# Recognition of Excinuclease ABC Subunit C by an Antibody Fv

The target is excinuclease ABC subunit C from an Omnitrophica bacterium, possibly a single domain of it: MHYVYILQSQTDREKYYVGLTDNIERRLGQHNHSPTCNYTKKYAPWELRMYLAFKDRQKASEFEVYLKSPSGKAFLQKRLI

The starting Fv, with VH and VL each numbered sequentially, is: VH: DVKLVESGGGLVKLGGSLKLSCAASGFTLSFGDMSWVRQTPEKRLELVATIVFPDGGTYHPDTMKGRFTISRDNAKNTLYLQMSSLKSEDTALYYCARFVSSSDTDSSYWGQGTTLTVSS VL: DVVMTQTPLSLPVSLGDPASISCRSSQSLDDNFGETYLHWYLQKPGQSPKLLIYKVSNRASGVPDKFSGSGSGTDFTLKISRVEAEDQGVYFCSQKKQNPYTFGGGTKLEIK

In silico complex, binder last:
């Protein structure tokens, strides 16, 4: 299974992160304990807000691309968080 | 391989109408946003219209009120731009474009463009 | 709509010299997902625009490291460390934070 997931910052509830992974538990642990970028480090710790599971890796990737577009961000904010 | 091919441009009289087509391959047209972007003779780039996923909603700049309609035919994987009430300022090279963004990269795909000339 | 203001509009440069192009947006291009939606395009003569730099500072595939981008919020800069003949063309900044996407007026870079 391939997961498109949304995290919400625990230190600033207006901050979010969208990602793609095969293992949500491991990836969330990485964001909270070993962050690799300044944004995820600045707003750690993170909690899982929601996710969508895909059987098809290509479809999961296409959906992540959509969620990072302006229309996908609007959908995400209205329907997913 | 993403490929976009525009067609349908030409010479049109003031007030006339024209429909542009964009044949898409290498991706599913209906999943994601698609745009028409024009380049004026002064080399300025202006987004003309965008059609969005999932509901097919449309966006256009404040200056394009009611004259242009973007649409898609998912079975033919083809994007359209219906233009009416053409003005001299609509003379431009019209591109079909797809803009892609992900966590790791960003890409843009542009066709070669099709030219519209509006004459008096 | 987000207005993109680009300076200079014309940039004559001696071969091998550095070049710098400024872009300003009428509103912040930062979002609450950790992204900044400022992009740079190069359009060489007779070609369609090609993505050069995405999200402020990331080089597109195949773009040499002489191109660098910087900035945040509303103020952005593209730098070229050593201009060569193949760098001639029109450079555009663009925002993709919100529809409709908008572009700067372009900067024509040419070897003088």
């Amino acid at each position: 299974m391939h997961y498109v997931y949304i995290l919400q910052s625990q230190t600033d509830r207006e901050k979010y992160y969208v990602g793609l992974t095969d293992n949500i538990e491991r990836r969330l642990g990485q964001h909270n304990h070993s962050p690799t970028c300044n944004y995820t480090k600045k707003y750690a710790p993170w909690e899982l807000r929601m996710y969508l599971a895909f059987k098809d890796r290509q479809k999961a990737s296409e959906f992540e691309v959509y969620l990072k577009s302006p229309s996908g961000k609007a959908f995400l904010q209205k329907r997913l968080i | 391989d993403v490929k976009l091919v525009e067609s349908g441009g030409g010479l049109v009289k003031l007030g006339g109408s024209l429909k542009l087509s964009c044949a898409a391959s290498g991706f599913t047209l209906s999943f994601g946003d698609m745009s028409w972007v024009r380049q004026t003779p002064e080399k300025r780039l202006e987004l003309v219209a965008t059609i969005v996923f999932p509901d097919g909603g449309t966006y256009h700049p404040d200056t394009m009120k009611g004259r242009f309609t973007i649409s898609r035919d998912n079975a033919k994987n083809t994007l359209y731009l219906q233009m009416s009430s053409l003005k001299s300022e609509d003379t431009a090279l019209y591109y079909c474009a797809r803009f892609v963004s992900s966590s790791d990269t960003d890409s843009s795909y542009w066709g070669q463009g099709t030219t519209l000339t509006v004459s008096s | 709509d987000v207005v993109m203001t680009q300076t200079p509009l014309s940039l004559p440069v001696s071969l091998g010299d550095p070049a710098s192009i400024s872009c300003r947006s009428s509103q912040s291009l930062d979002d609450n997902f950790g992204e900044t939606y400022l992009h740079w395009y190069l359009q060489k003569p007779g070609q369609s625009p090609k993505l050069l730099i995405y999200k402020v500072s990331n080089r597109a595939s195949g773009v040499p490291d002489k191109f660098s981008g910087s900035g945040s919020g509303t103020d952005f800069t593209l730098k070229i460390s050593r201009v060569e003949a193949e760098d001639q063309g029109v450079y555009f900044c663009s925002q993709k934070k919100q529809n409709p996407y908008t572009f700067g007026g372009g900067t024509k870079l040419e070897i003088k």

All structures and binding effects described here are predictions, and none has been measured.

## Trial 1: VH S103H and VL F33W

In the starting design, the initial reference, VH S103 in CDR-H3 hydrogen-bonds to the target's E64 and K68. VL F33 in CDR-L1 lies against the target's Y16, V18, K73 and L76. (Binder residues carry VH or VL throughout, and all others are the target's.) With histidine and tryptophan in their places, the design ranks lower, and the reference stands.

The variant cannot be placed reliably on the target, so its contacts are unknown. Both changes enlarge a residue already in contact, and crowding at either site is plausible.

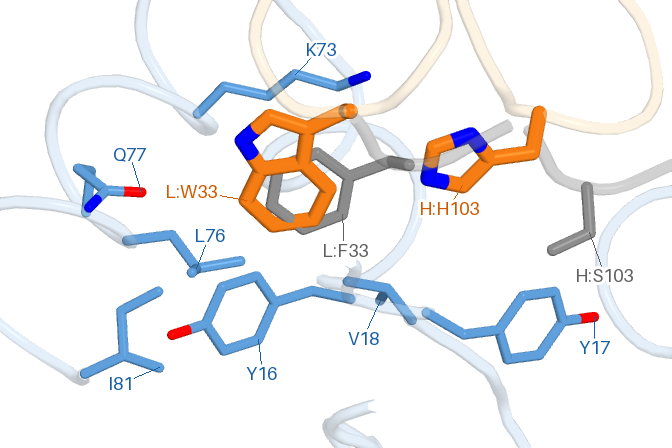
VL F33W and VH S103H, with old side chains gray, new ones orange and target residues, including Y16, V18, K73 and L76, blue. Each close-up shows one of several predicted models, with close polar atoms joined by dashes; the text goes by what most predictions agree on, which may be fewer bonds.

## Trial 2: VH S101K and VL Y37F

VH S101 in CDR-H3 only grazes V65 and K68, while VL Y37 in CDR-L1 hydrogen-bonds to K73. Changing them to lysine and phenylalanine gives a design that scores below the reference and is set aside.

Again the binding geometry is uncertain. Phenylalanine lacks the hydroxyl that could bond to K73, and the added lysine may be repelled by K68, but the two effects cannot be separated.

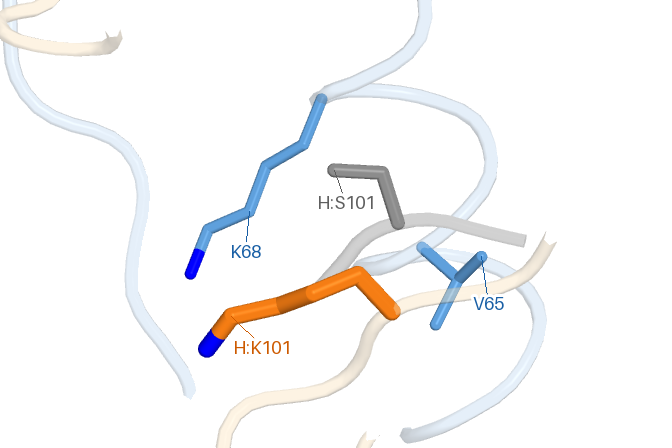
VH S101K beside target V65 and K68.

## Trial 3: VH L29Y and VL Y37D

VH L29 in CDR-H1, which has no lasting contact with the target, becomes tyrosine. VL Y37, the hydrogen-bond partner of K73, becomes aspartate. This design is expected to be a much stronger binder and becomes the reference.

VL D37 forms a salt bridge with K73, while VH Y29 stays out of contact. VL N32 gains packing against E14 and K15 and a hydrogen bond to K15. Three hydrogen bonds disappear: VH D33 to S71, the VH F53 backbone to Y66, and VH S103 to K68. Pairing a carboxylate with lysine is an attractive explanation, although the wider shift in contacts, or an indirect effect of VH Y29, could also matter.

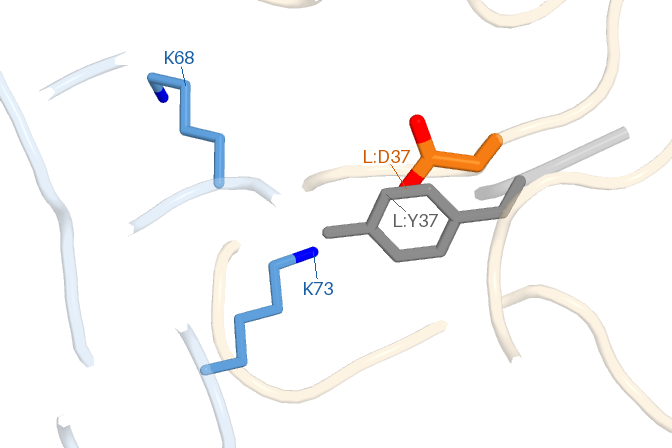
VL Y37D with target K68 and K73.

## Trial 4: VH P54F and VL N99Y

Aromatic rings replace VH P54 in CDR-H2, which rests on Y66, and VL N99 in CDR-L3, which brushes P70. The result ranks higher, and both changes carry forward.

VH F54 reaches F63 as well as Y66, and VH V52 now also meets Y66. VL Y99 lies against P70 and S71. Rings pack well against other aromatics and against proline, so better coverage of these helical surfaces probably helps, though this trial cannot divide the credit.

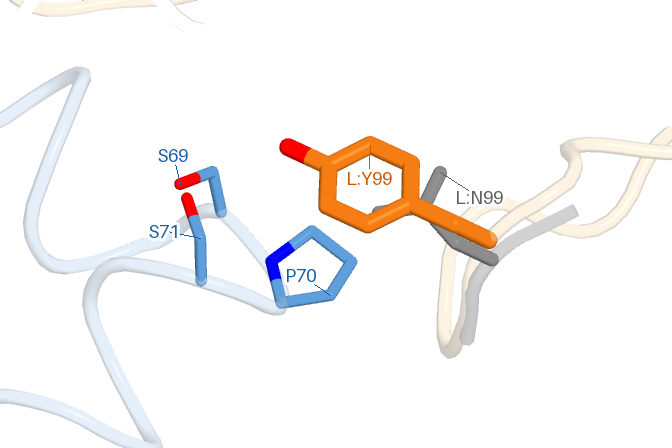
VL N99Y with target S69, P70 and S71.

## Trial 5: VH F27S and VL D37W

Serine replaces VH F27 in CDR-H1, which makes no consistent target contact, and tryptophan replaces VL D37, which is salt-bridged to K73. The design scores about level with the reference, which is kept.

VH S27 remains out of contact. VL W37 packs against K68, and VH D55 meets Y66, while VL N32 loses its packing on E14 and K15 and VL F33 leaves Q77. An indole against the lysine's hydrocarbon stem may offset these losses. The salt bridge at VL 37 thus appears replaceable.

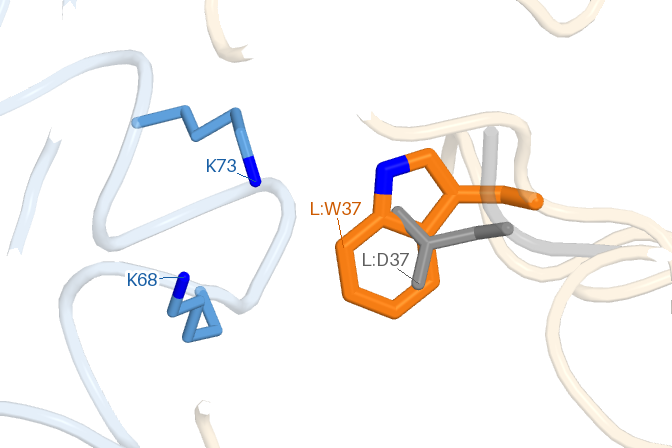
VL D37W with target K68 and K73.

## Trial 6: VL Y99L

The only change is leucine for VL Y99, whose ring covers P70 and S71. The variant is expected to be a much weaker binder and is dropped.

VL L99 keeps no stable contact, and VL E35 stops packing against K68. Hydrophobicity alone is evidently not enough: the site seems to need the reach and flat face of tyrosine.

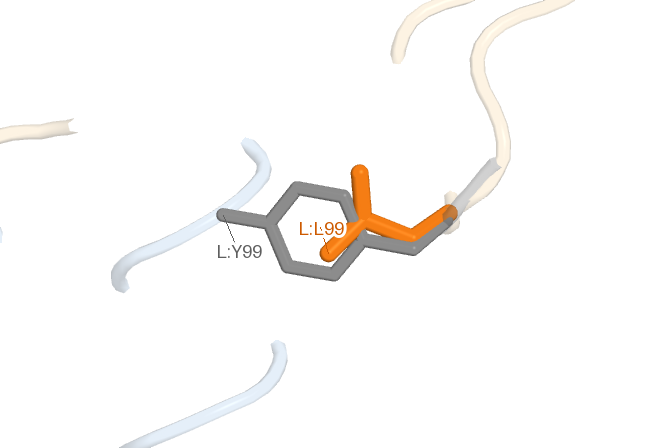
VL Y99L, with the old binder laid onto the new pose and no target residue near enough to draw.

## Trial 7: VH F31V and VL N32F

VH F31 in CDR-H1, which touches E62, F63 and Y66, becomes valine. Phenylalanine replaces VL N32 in CDR-L1, which packs against E14 and K15, hydrogen-bonds to K15, and uses its backbone to bond with Y16 and Y39. Together the changes score below the reference, and neither is kept.

VH V31 touches only E62. VL F32 keeps the backbone bonds but trades the E14–K15 loop for Y16, K73, L76 and Q77. Some neighbors gain packing, but VH V100 leaves V65 and VH S103 loses its backbone bond to E64. Either the reduced aromatic coverage or the lost polar contact could be responsible.

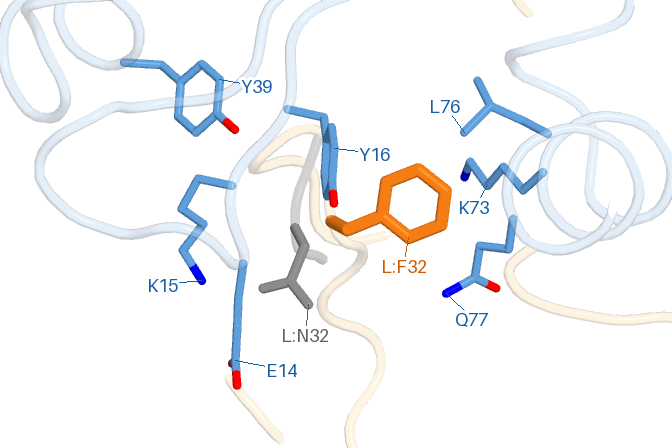
VL N32F among target E14, K15, Y16, Y39, K73, L76 and Q77.

## Trial 8: VL E35D

VL E35 in CDR-L1 packs against K68 and forms salt bridges with both K68 and K73. Shortened by one methylene to aspartate, it yields a design that ranks higher and takes over as the reference.

VL D35 retains both bridges and packs against K73 instead of K68. The contacts differ too little to settle the reason, but a shorter, less flexible side chain may hold its charge between the lysines at a lower entropic cost.

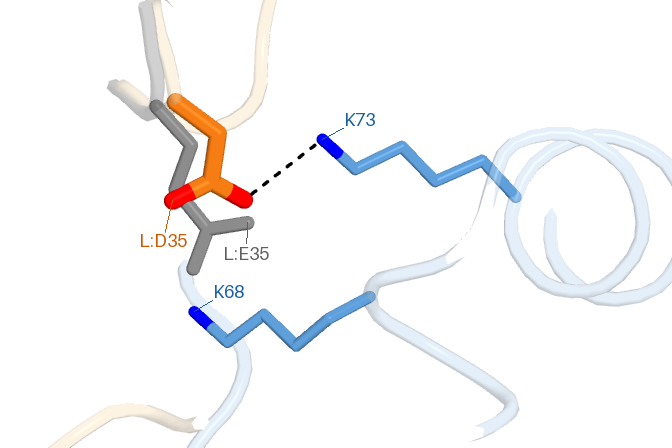
VL E35D with target K68 and K73.

## Trial 9: VH M34S and VL G34F

VH M34 in CDR-H1, with no persistent target contact, becomes serine. VL G34 in CDR-L1, in marginal contact with Y39, becomes phenylalanine. The pair ranks far lower and is discarded.

VL F34 packs against V18, L67, K68 and K73. Its neighbor VL D35 turns to Y39, packing on it and bonding to its backbone, and loses both salt bridges. The ring appears to displace the acid from the lysines. VH S34 makes no contact, but could weaken the support beneath its loop.

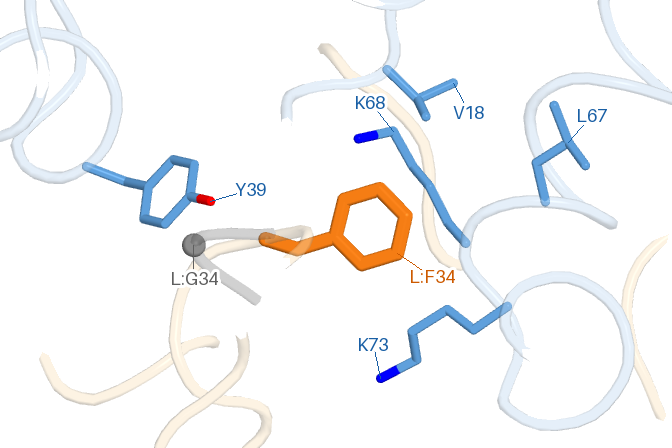
VL G34F with target V18, Y39, L67, K68 and K73.

## Trial 10: VH S102G and VL G34F

Here phenylalanine at VL G34, beside Y39, is combined with glycine at VH S102, a CDR-H3 residue that skims E64, V65 and K68. The design is expected to be a weaker binder, so the reference is unchanged.

VL F34 lies against K68 and K73, and VL D35 again exchanges its salt bridges for packing on Y39. New backbone hydrogen bonds from VH G102 to K68 and from VL D31 to K15, along with VH S101 packing on K68, apparently fail to compensate.

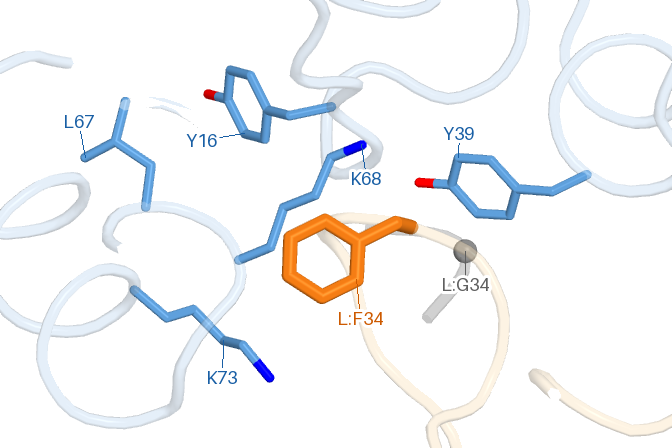
VL G34F with target Y16, Y39, L67, K68 and K73.

## Trial 11: VL N32D and VL D37R

Aspartate replaces VL N32, the partner of E14, K15, Y16 and Y39, and arginine replaces VL D37, which pairs with K73. This variant scores far below the reference and is not retained.

VL D32 keeps its backbone bonds but leaves E14 and K15 for a salt bridge with K73. VL R37 packs against K68 and bonds to its backbone, and VL D35 loses both bridges. A positive charge beside the lysines, an acid that abandons the loop, or both may disrupt the charge network.

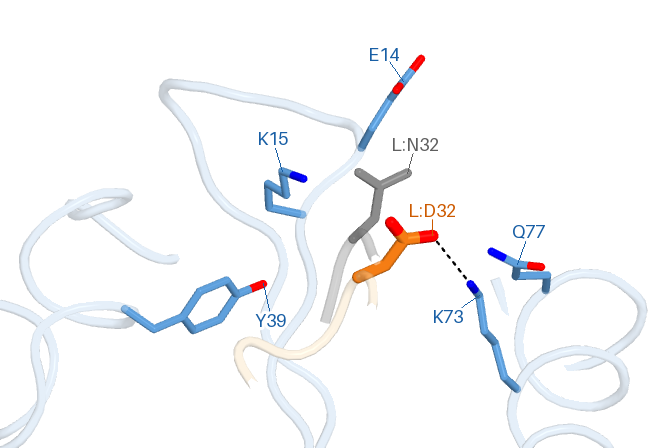
VL N32D with target E14, K15, Y39, K73 and Q77.

## Trial 12: VH S101T and VL D35L

Threonine replaces VH S101, at the fringe of V65 and K68, and leucine replaces VL D35, which bridges K68 and K73. The design ranks lower, leaving the reference in place.

Both new side chains pack against K68. VH D104 gains a salt bridge with R57, and VH V100 loses V65. Leucine resembles aspartate in shape but cannot pair with a charge, so the missing lysine bridges are the likeliest cost.

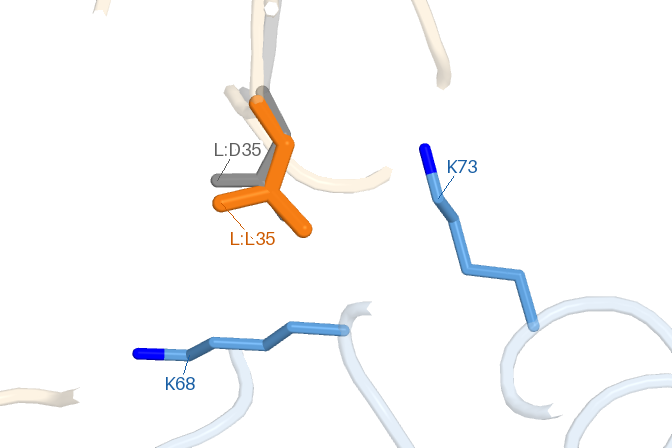
VL D35L with target K68 and K73.

## Trial 13: VH S30A and VH S102K

VH S30 in CDR-H1, lightly touching E62, becomes alanine, and VH S102, at the edge of E64, V65 and K68, becomes lysine. Predicted binding is essentially unchanged, and the reference stays.

VH A30 remains peripheral. VH K102 hydrogen-bonds to S61 and packs against E64 and V65. These contacts bring no evident net gain, perhaps because ordering and desolvating a long charged side chain costs as much as it returns.

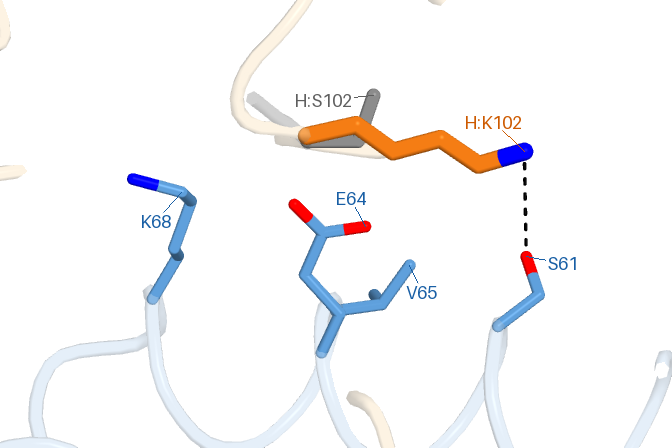
VH S102K with target S61, E64, V65 and K68.

## Trial 14: VL D35E and VL K96R

VL D35, paired with both lysines, returns to glutamate, while VL K96 in CDR-L3, which just reaches P70, becomes arginine. The combination scores below the reference and is left behind.

VL E35 keeps both bridges and moves its packing from K73 back to K68, and VL R96 remains marginal. The result agrees with the preference for aspartate in trial 8, though the arginine may contribute.

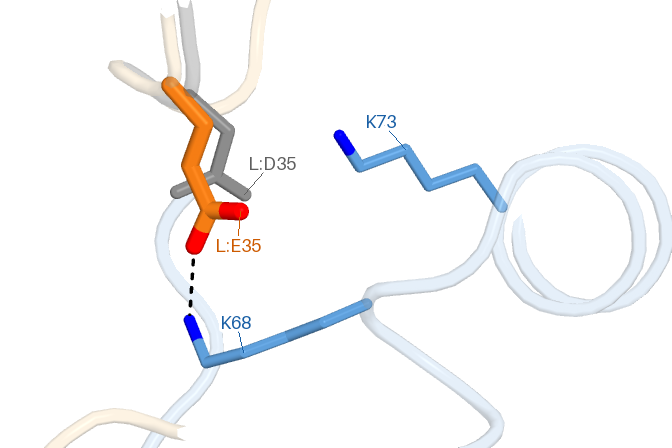
VL D35E with target K68 and K73.

## Trial 15: VL G34F

VL G34, with its faint contact to Y39, now becomes phenylalanine without a second change. A weaker binder is expected, and glycine is retained.

The ring packs against V18, K68 and K73, while VL D35 moves to Y39 and loses both bridges. This change is therefore sufficient for the rearrangement seen in trials 9 and 10. Glycine probably leaves the room, or permits the backbone shape, that its neighbor needs.

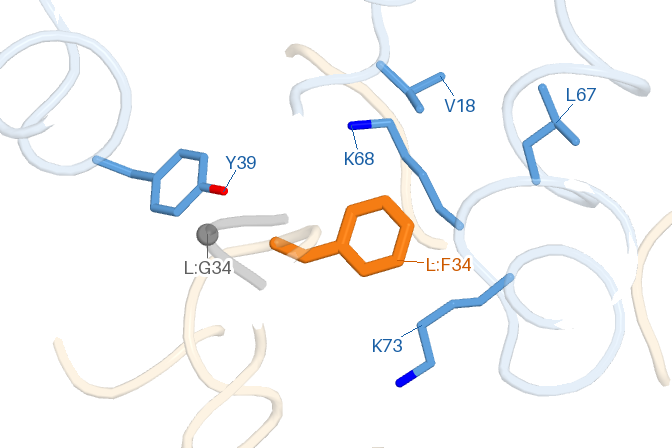
VL G34F with target V18, Y39, L67, K68 and K73.

## Trial 16: VH S102G and VL Y99G

Glycine replaces both VH S102, loosely adjacent to E64, V65 and K68, and VL Y99, which rests on P70 and S71. The design ranks far lower and is not adopted.

VL G99 has no lasting contact, and VH G102 only brushes V65 and K68. VH S103 loses its backbone bond to E64, and VL D35 its bridge to K68. New contacts from VH F31, VH D33 and VH F54 to Y66, S71 and F75, respectively, do not rescue the design. Given trial 6, losing the tyrosine is probably the main cause.

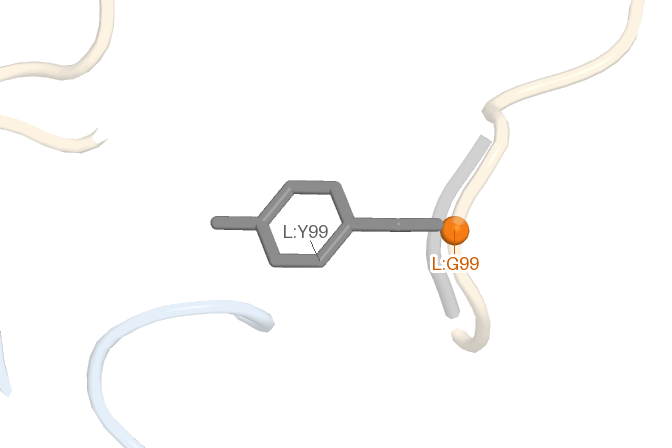
VL Y99G, with the old binder laid onto the new pose and no target residue within drawing range.

## The final design and what the target favors

The best design is that of trial 8, carrying VH L29Y and P54F and VL E35D, Y37D and N99Y. Its interface is confidently modelled, and it is expected to be a much stronger binder than the starting Fv.

Its sequence is: VH: DVKLVESGGGLVKLGGSLKLSCAASGFTYSFGDMSWVRQTPEKRLELVATIVFFDGGTYHPDTMKGRFTISRDNAKNTLYLQMSSLKSEDTALYYCARFVSSSDTDSSYWGQGTTLTVSS VL: DVVMTQTPLSLPVSLGDPASISCRSSQSLDDNFGDTDLHWYLQKPGQSPKLLIYKVSNRASGVPDKFSGSGSGTDFTLKISRVEAEDQGVYFCSQKKQYPYTFGGGTKLEIK

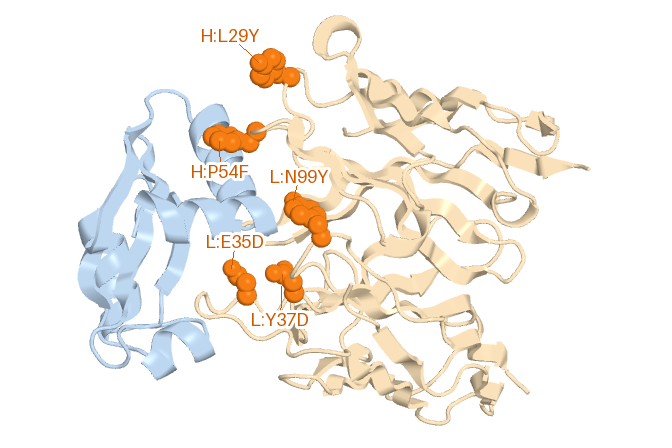
The final complex, with the target pale blue, the binder pale orange and the side chains that differ from the start as orange spheres.

The predictions favor an acidic CDR-L1 facing the target's K68 and K73. Aspartate at VL 35 bridges both lysines and is preferred to glutamate, while VL D31 and VL D37 also pair with K73, although tryptophan appears tolerable at VL 37. In the same loop, VL N32 supplies a neutral amide for the E14–K15 loop and backbone bonds to Y16 and Y39, and VL F33 covers Y16, V18, K73, L76 and Q77.

On the helical surfaces, the predictions favor aromatic rings. Tyrosine at VL 99, over P70 and S71, has the clearest support, and VL Y101 also meets P70. VH F54 covers F63 and Y66, with VH V52 alongside. In CDR-H3, VH V100 packs against V65 and the small, polar VH S103 bonds to E64.

The predictions argue against a bulky residue at VL 34, removing the ring at VL 99, and giving up the VL D35 salt bridges for extra packing. On evidence from paired changes only, they also discourage enlarging VL F33 or VH S103 and adding positive charge at VH 101 or VL 37, near the lysines, where VL K55 already lies close to K68.